Interviewer: What is the target?

Designer: Alpha-ribazole phosphatase from Bacteroidales, possibly just one domain of it. The binder is a nanobody. All structures and binding effects here are predictions, not measurements.

Interviewer: The target sequence is: MKIVFIRHTSVKVEKGICYGMTDVDVTDTFPEEAAEVRRRLAAYEFDKVYCSPLSRCRKLAAACGHESPVIDRRLLELNFGDWEMRRFDDIDDPVLQEWYDDYINVAPTGGESFMDQQARFIDFINDLKASGHDSVAIFTHGGILAQALVTLRGMTPQEVFADAPVYGAIIEINID

The starting nanobody, our initial reference, is: EVQLVESGGGLVQAGGSLRLSCVASGILKLSAKTAWYRQPPGNERDWVATIILWLTFAADSVKGRFTVSRDNAKNTLYLQMNSLEPEDTATYYCWDGKNKIWGQGTLVTVSS

The two are predicted to dock like this:
């Protein structure tokens, strides 16, 4: 099975603001960024298209010609809980430093750890493997692209975040 | 003695590009939160860009022109600077948020 993961384009959020599951919108540069993603996807044919519920992913999928993707909540970005839409510099939560030290196992207060997100991603991948599709597109977020590189390409989280996927990134992974 | 070392500064014409590097010592690992700051001549140190894990943030004055990134395998923080302007002239410093240490700085001079 060929799986193509696509990260959404740039978002309209003030600098230093934490966001994950909050439905933030795209920037005024969306038409240009989306056109570039569409051009890069032109070489692919997909049996099925999946998408995160969030508007930034759905808008990109639609701009790439996929107006009715299968929506799946397991493809959501990390839930930052109480930190959502707060400036990182203004978060006065002792858990913040613990999360900086061990983002793999520590969850933001009221949110998800990296391992919590991994569990829902693996659950999605298991269903995908059972679907019988040969080539799929997944419009999602940077955190899910990171999970794909870790779980399907055998990279460490540290290796992935050394060259984290940019906005509009496209990652092709083949699984048996 | 100094555990963060910046490099890549120099003299560049307006509209040009530079890439700065900040290498942490082999024992010191870059933390989840690292940043670039700059100090223009005769002024205070100003925030430029921050990376937290995979999340990047930049000051409005450099947004769209400067990109922060990191390579954990090389223990290195980068700042790609494009479309440089004379007001970007400054000594650029990297900062590690966990250890609360600064590099020694690298001078960038942008001529008109």
């Amino acid at each position: 099975m060929k799986i193509v993961f696509i990260r959404h384009t740039s978002v309209k959020v003030e600098k230093g603001i934490c966001y994950g599951m909050t439905d933030v919108d795209v920037t005024d540069t969306f038409p240009e960024e989306a056109a570039e993603v569409r051009r890069r996807l032109a070489a692919y044919e997909f049996d099925k298209v999946y998408c995160s519920p969030l508007s930034r992913c759905r808008k990109l999928a639609a701009a790439c010609g996929h107006e009715s993707p299968v929506i799946d909540r397991r493809l959501l970005e990390l839930n930052f809980g109480d930190w959502e839409m707060r400036r990182f510099d203004d978060i006065d939560d002792p858990v913040l430093q613990e999360w900086y030290d061990d983002y793999i196992n520590v969850a933001p207060t009221g949110g998800e750890s990296f391992m919590d997100q991994q569990a829902r991603f693996i659950d999605f991948i298991n269903d995908l493997k059972a679907s019988g599709h040969d080539s799929v597109a997944i419009f999602t977020h940077g955190g899910i692209l990171a999970q794909a590189l870790v779980t399907l390409r055998g990279m460490t989280p540290q290796e992935v975040f050394a060259d984290a996927p940019v906005y509009g990134a496209i990652i092709e992974i083949n699984i048996d | 003695e100094v555990q963060l070392v910046e490099s890549g500064g120099g003299l560049v014409q307006a509209g040009g590009s530079l890439r700065l590097s900040c290498v942490a010592s082999g024992i010191l690992k870059l933390s989840a939160k690292t940043a670039w700051y700059r100090q223009p001549p005769g002024n205070e140190r100003d925030w430029v860009a921050t990376i937290i894990l995979w999340l990047t943030f930049a000051a409005d004055s450099v947004k769209g022109r400067f990109t922060v990134s990191r390579d954990n395998a090389k223990n290195t923080l980068y700042l790609q600077m494009n479309s440089l302007e004379p007001e970007d002239t400054a000594t650029y410093y990297c900062w590690d948020g966990k250890n609360k240490i600064w590099g020694q700085g690298t001078l960038v001079t942008v001529s008109s």

What is the site like?

Designer: It consists mostly of helices and loops, mixing aromatic side chains with charged ones. The starting nanobody has no reliable pose on the target. Numbering runs sequentially along each chain, with no antibody scheme.

Interviewer: What does the nanobody mutant L53A/F57Y/K98R do?

Designer: It ranks about the same, so the reference stays. It does find a pose: in CDR2, A53 rests on target W99 and Y103, and Y57 on target K15, G16 and F88. In CDR3, R98 grazes target Q97.

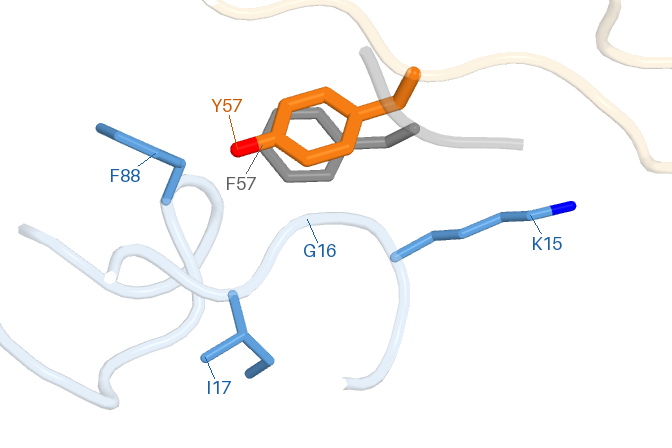
F57Y beside target K15, G16 and F88, with the old side chain gray, the new one orange and target residues blue. Only one of the repeated predictions is pictured each time, with dashes for its possible hydrogen bonds; a bond that most other predictions lack is treated as absent in the text.

Interviewer: And L53Y/A58E/K98Y?

Designer: That ranks lower. Neither it nor the reference docks convincingly, so contacts cannot say why.

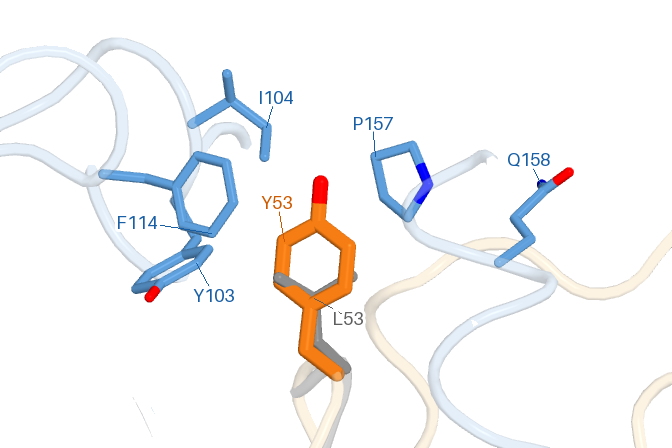
L53Y near target Y103, I104 and Q158, with the old binder laid onto the new pose.

Interviewer: How about L55Y/F57L/K98T?

Designer: It ranks worse. Moving an aromatic ring from 57 to 55 in CDR2, while removing a CDR3 charge, leaves the placement uncertain.

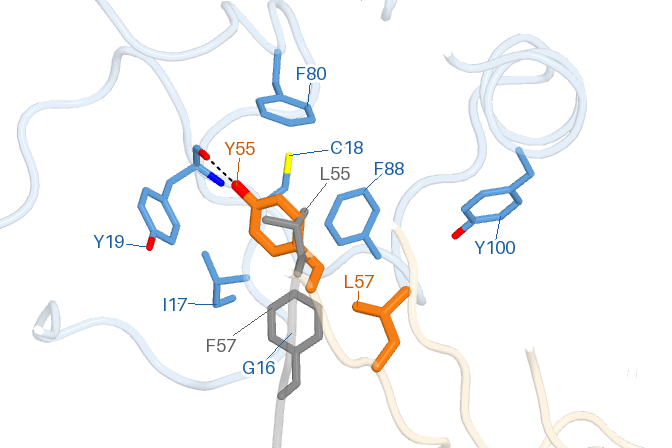
L55Y/F57L near target G16, Y19, F80 and F88.

Interviewer: What about L53Q/A58V/A59G?

Designer: This mutant ranks lower. It makes 53 polar and 59 more flexible, but with no dependable pose, no single mutation can be blamed.

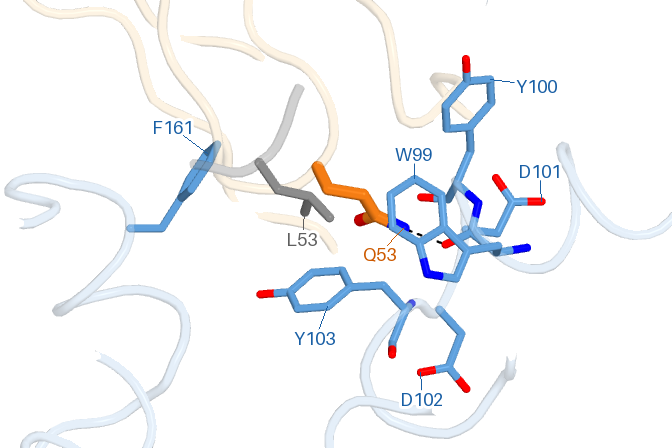
L53Q near target W99, Y103 and F161.

Interviewer: And I52W/L55F?

Designer: It is predicted to bind more weakly. Two larger aromatic side chains in CDR2 yield no settled interface.

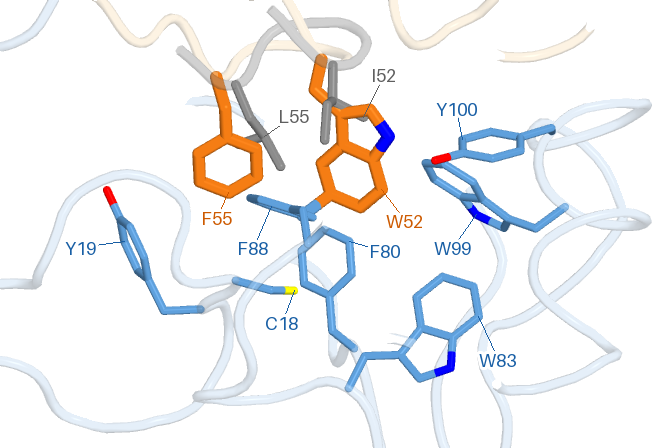
I52W/L55F near target Y19, F80, F88 and W99.

Interviewer: What does F57H do?

Designer: It ranks worse. The smaller, more polar ring leaves the pose unresolved, with no contacts to explain the drop.

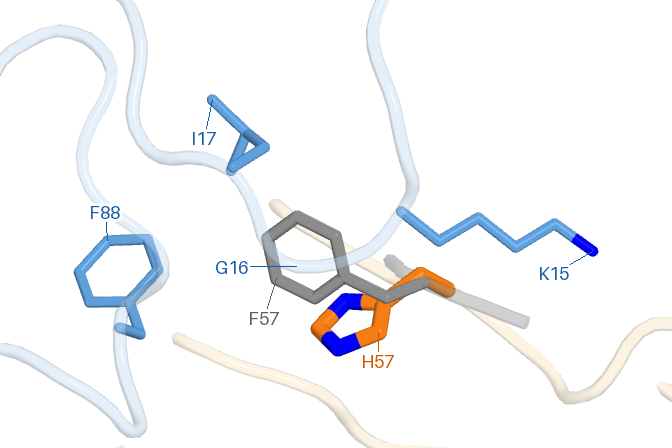
F57H near target K15, G16 and F88.

Interviewer: How does K33R/L55E/G97A fare?

Designer: It ranks higher and becomes the reference. A defined pose appears. In CDR1, R33 forms a salt bridge with target D89, and both hydrogen-bonds to and lies against target Y100. E55 pairs with target R7 and hydrogen-bonds to target Y167, which leucine's side chain cannot do. A97 in CDR3 touches target Y100 and makes a backbone hydrogen bond to target Q97. Matched charges plausibly anchor the pose, but the three mutations share the credit.

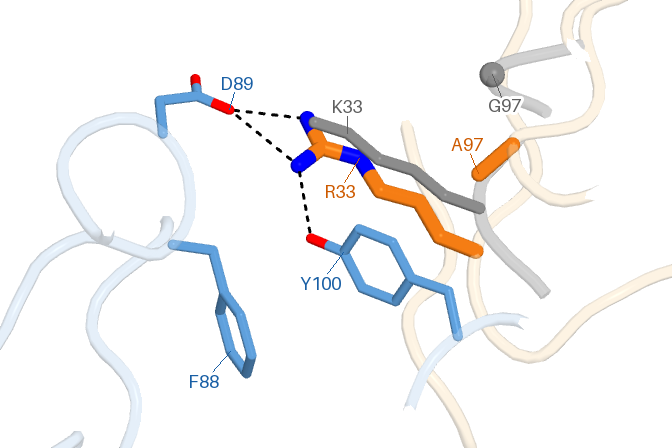
K33R/G97A beside target F88, D89 and Y100.

Interviewer: From there, A32K/R33I/F57Y?

Designer: It ranks far lower, and the pose is lost. In the reference, A32 sits against target Y100, their backbones hydrogen-bonded, so lysine may not fit. Isoleucine cannot keep the salt bridge to target D89, and F57's contacts with target K15 and G16 are no longer assured.

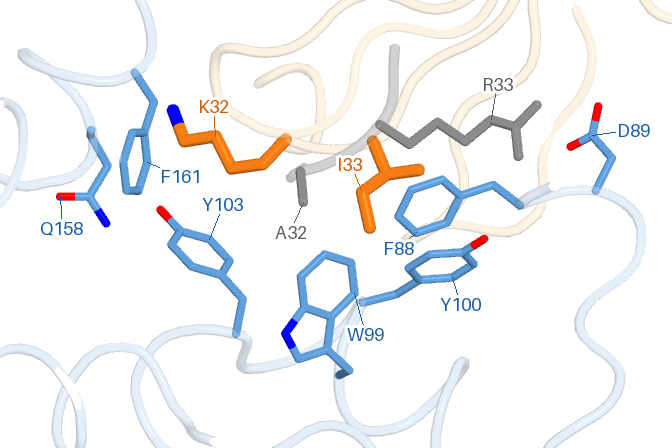
A32K/R33I near target D89, Y100 and Y103.

Interviewer: What about A58Y/N99R?

Designer: This is predicted to bind more tightly, and both mutations carry forward. A58's backbone hydrogen bond to target K15 gives way to a faint touch from Y58, while CDR3 position 99 has no consistent partner before or after. The gains lie elsewhere: binder W54 now contacts and hydrogen-bonds to target E77, and E55 meets target Y19. The effect may be indirect, through how CDR2 sits.

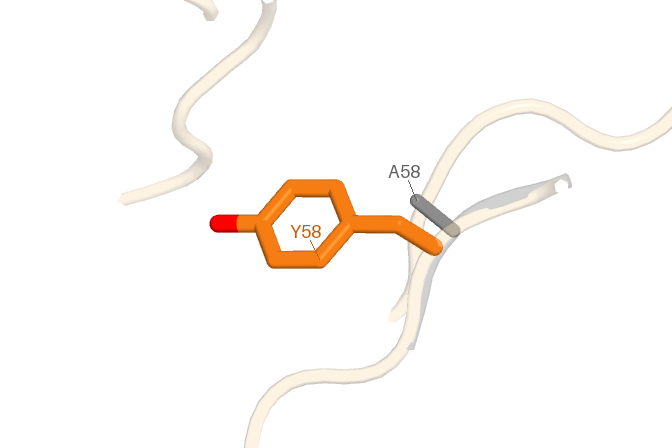
A58Y, with no target residue close enough to be drawn.

Interviewer: And R33K/L53R?

Designer: It ranks much worse, with no reliable pose. Lysine keeps the charge but may not reproduce arginine's combined hold on target D89 and Y100. Meanwhile, R53 brings a charge where leucine nestles among target W99, Y103 and F161. Either could be responsible.

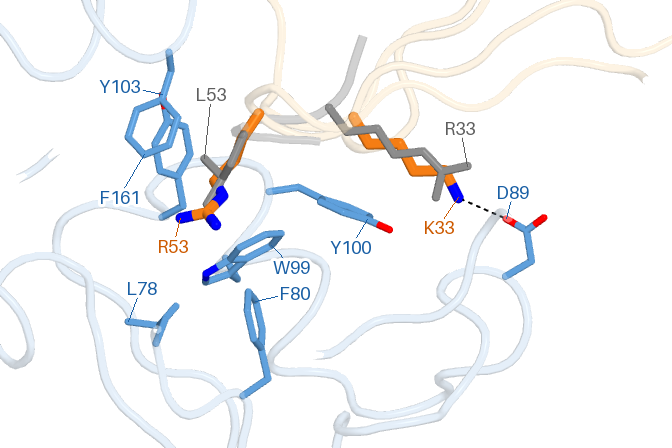
R33K/L53R near target D89, W99, Y100, Y103 and F161.

Interviewer: What happens with R33F/L53M?

Designer: Predicted binding is far weaker, and the pose dissolves. Methionine keeps 53 hydrophobic, but phenylalanine can neither pair with target D89 nor make arginine's hydrogen bond to target Y100. That points toward 33, without isolating it.

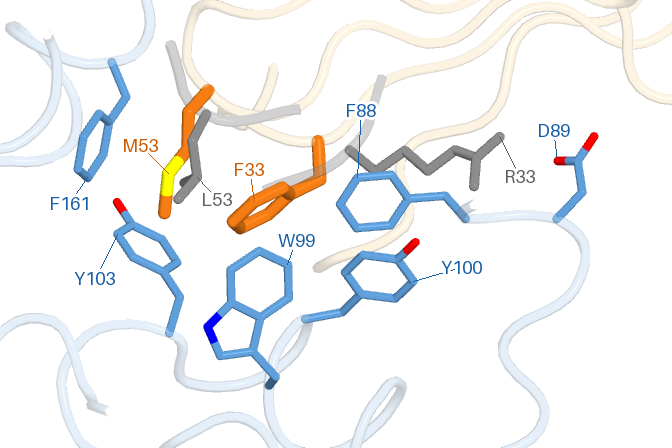
R33F/L53M near target D89, W99, Y100 and F161.

Interviewer: How about F57L/Y58I/A59P?

Designer: It ranks lower. F57 lies against target K15 and G16, whereas L57 only brushes G16. I58 gains a backbone hydrogen bond to target K15, and P59 skims that residue as alanine does. E55 loses its packing against target Y19, so the loop may sit less snugly.

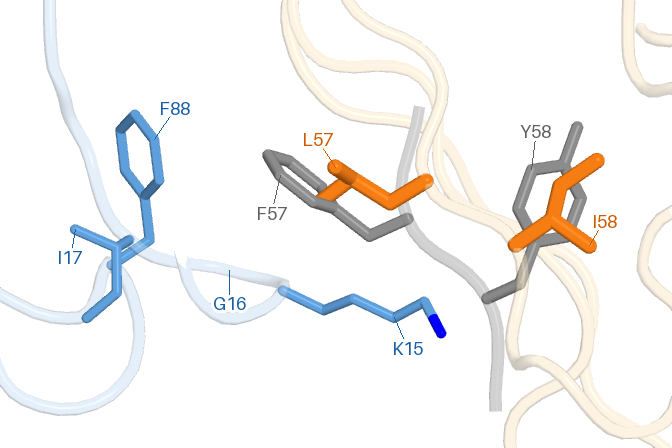
F57L/Y58I beside target K15, G16 and F88.

Interviewer: And I52S/L53E?

Designer: This ranks far worse and has no trustworthy pose. In the reference, I52 contacts target F88 and W99, and L53 contacts target W99, Y103 and F161. A small polar residue and an acid probably suit that aromatic surface poorly.

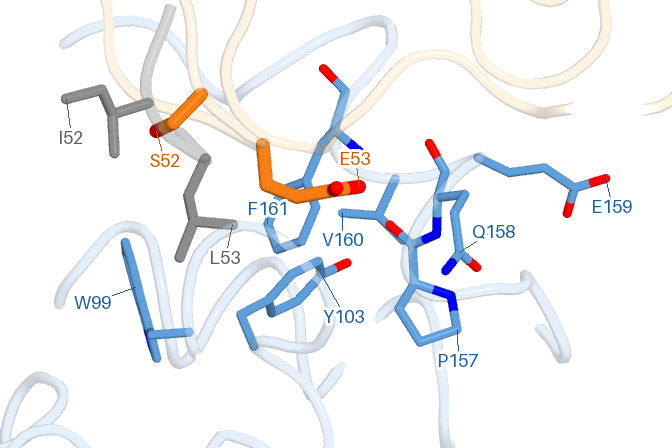
I52S/L53E near target W99, Y103 and F161, with the mutant laid onto the earlier design's pose.

Interviewer: What does I52V do?

Designer: It is predicted to bind more weakly. Valine still reaches target F88 and W99, but with one carbon fewer it may fill the space less well. Binder A97 loses its backbone hydrogen bond to target Q97. New contacts, from binder R33 to target F88 and from binder K98 to target Q97 and Y100, apparently don't compensate.

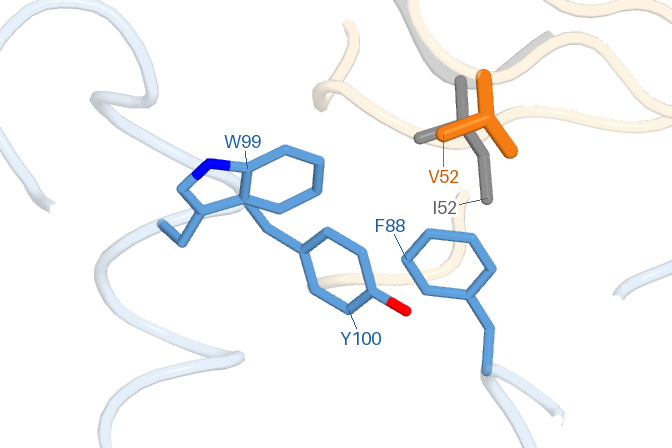
I52V beside target F88, W99 and Y100.

Interviewer: What about F57Y/Y58K?

Designer: The mutant ranks far lower and no longer docks convincingly. It adds a hydroxyl to the ring lying on target K15 and G16, and replaces a marginal contact with a positive charge near K15. Repulsion is possible, but unproven.

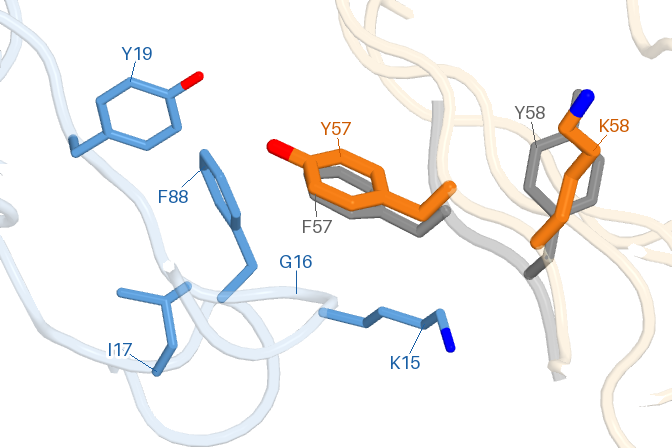
F57Y/Y58K near target K15, G16 and Y19.

Interviewer: And F57M?

Designer: It ranks worse. Methionine keeps the contact with target K15 but loses G16, and E55 no longer rests on target Y19. A flexible hydrophobic chain seems to hold this target loop less well than the ring.

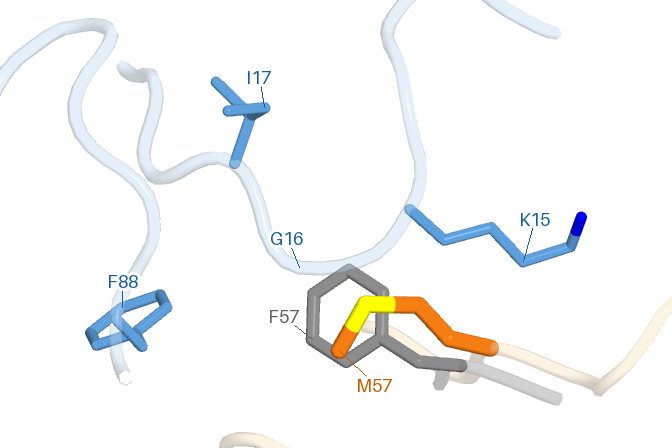
F57M beside target K15, G16 and F88.

Interviewer: How does S31K/Y58A do?

Designer: It is predicted to bind much more weakly, with no settled pose. S31 in CDR1 only grazes target Y100, and Y58 only grazes target K15, so those contacts hardly explain it. Since an earlier reference docks with A58, crowding by K31 is one possibility.

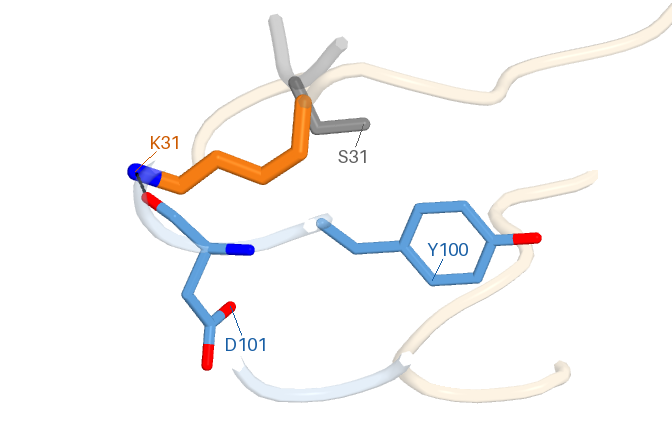
S31K near target Y100 and D101.

Interviewer: What about F57E?

Designer: It ranks far higher and becomes the reference. Like phenylalanine, glutamate lies along target K15, but it also hydrogen-bonds to the backbone of target G16. Its negative charge may suit the nearby lysine, though they form no salt bridge. Binder R33, W54 and T56 gain contacts with target F88, F80 and A164, respectively, while A97 loses its hydrogen bond to target Q97. Since histidine on the starting nanobody ranks worse, polarity alone seems insufficient.

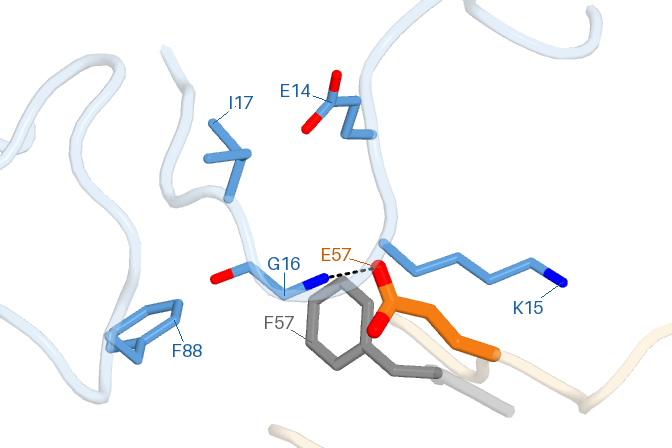
F57E beside target E14, K15, G16 and F88.

Interviewer: Which design is best overall?

Designer: The one carrying K33R/L55E/F57E/A58Y/G97A/N99R. It ranks far better than the start, and its interface is predicted with confidence. Its sequence is: EVQLVESGGGLVQAGGSLRLSCVASGILKLSARTAWYRQPPGNERDWVATIILWETEYADSVKGRFTVSRDNAKNTLYLQMNSLEPEDTATYYCWDAKRKIWGQGTLVTVSS

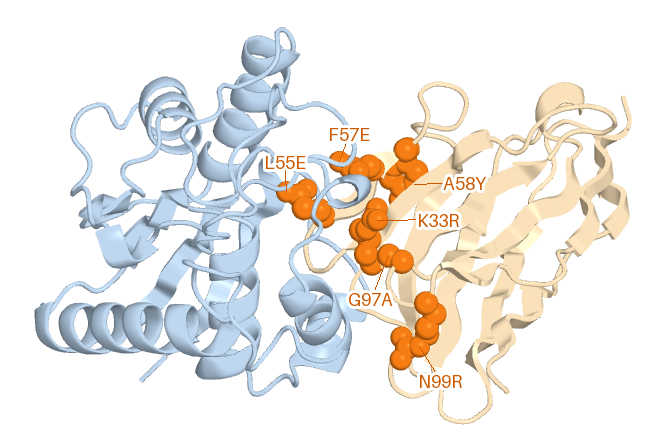
The whole final complex, with the target pale blue, the binder pale orange and side chains that differ from the start as orange spheres.

Interviewer: So what does this target want from a binder?

Designer: The predictions favor a hydrophobic CDR2 core flanked by well-placed polar groups. Binder I52 and L53 cover target F88, W99, Y103 and F161. Binder W54 fits among target L78, F80, G142, G143, F161 and P165, and hydrogen-bonds to target E77.

Around that core, they favor arginine at 33 for target D89 and Y100, glutamate at 55 for target R7, Y19 and Y167, and glutamate at 57 for target K15 and G16. Of those three, only the gain at 57 is shown by a single mutation. Small residues at 31, 32 and 97 sit against target Y100. In the final model, binder K98 and R99 both form salt bridges with target D101, and framework D60 forms one with target K15, whose contacts also include the backbone of binder Y58.

The predictions argue against shrinking 52 or putting methionine at 57. Less certainly, because these mutations come in groups, they disfavor replacing R33, placing a charge at 53, and introducing lysine at 31, 32 or 58.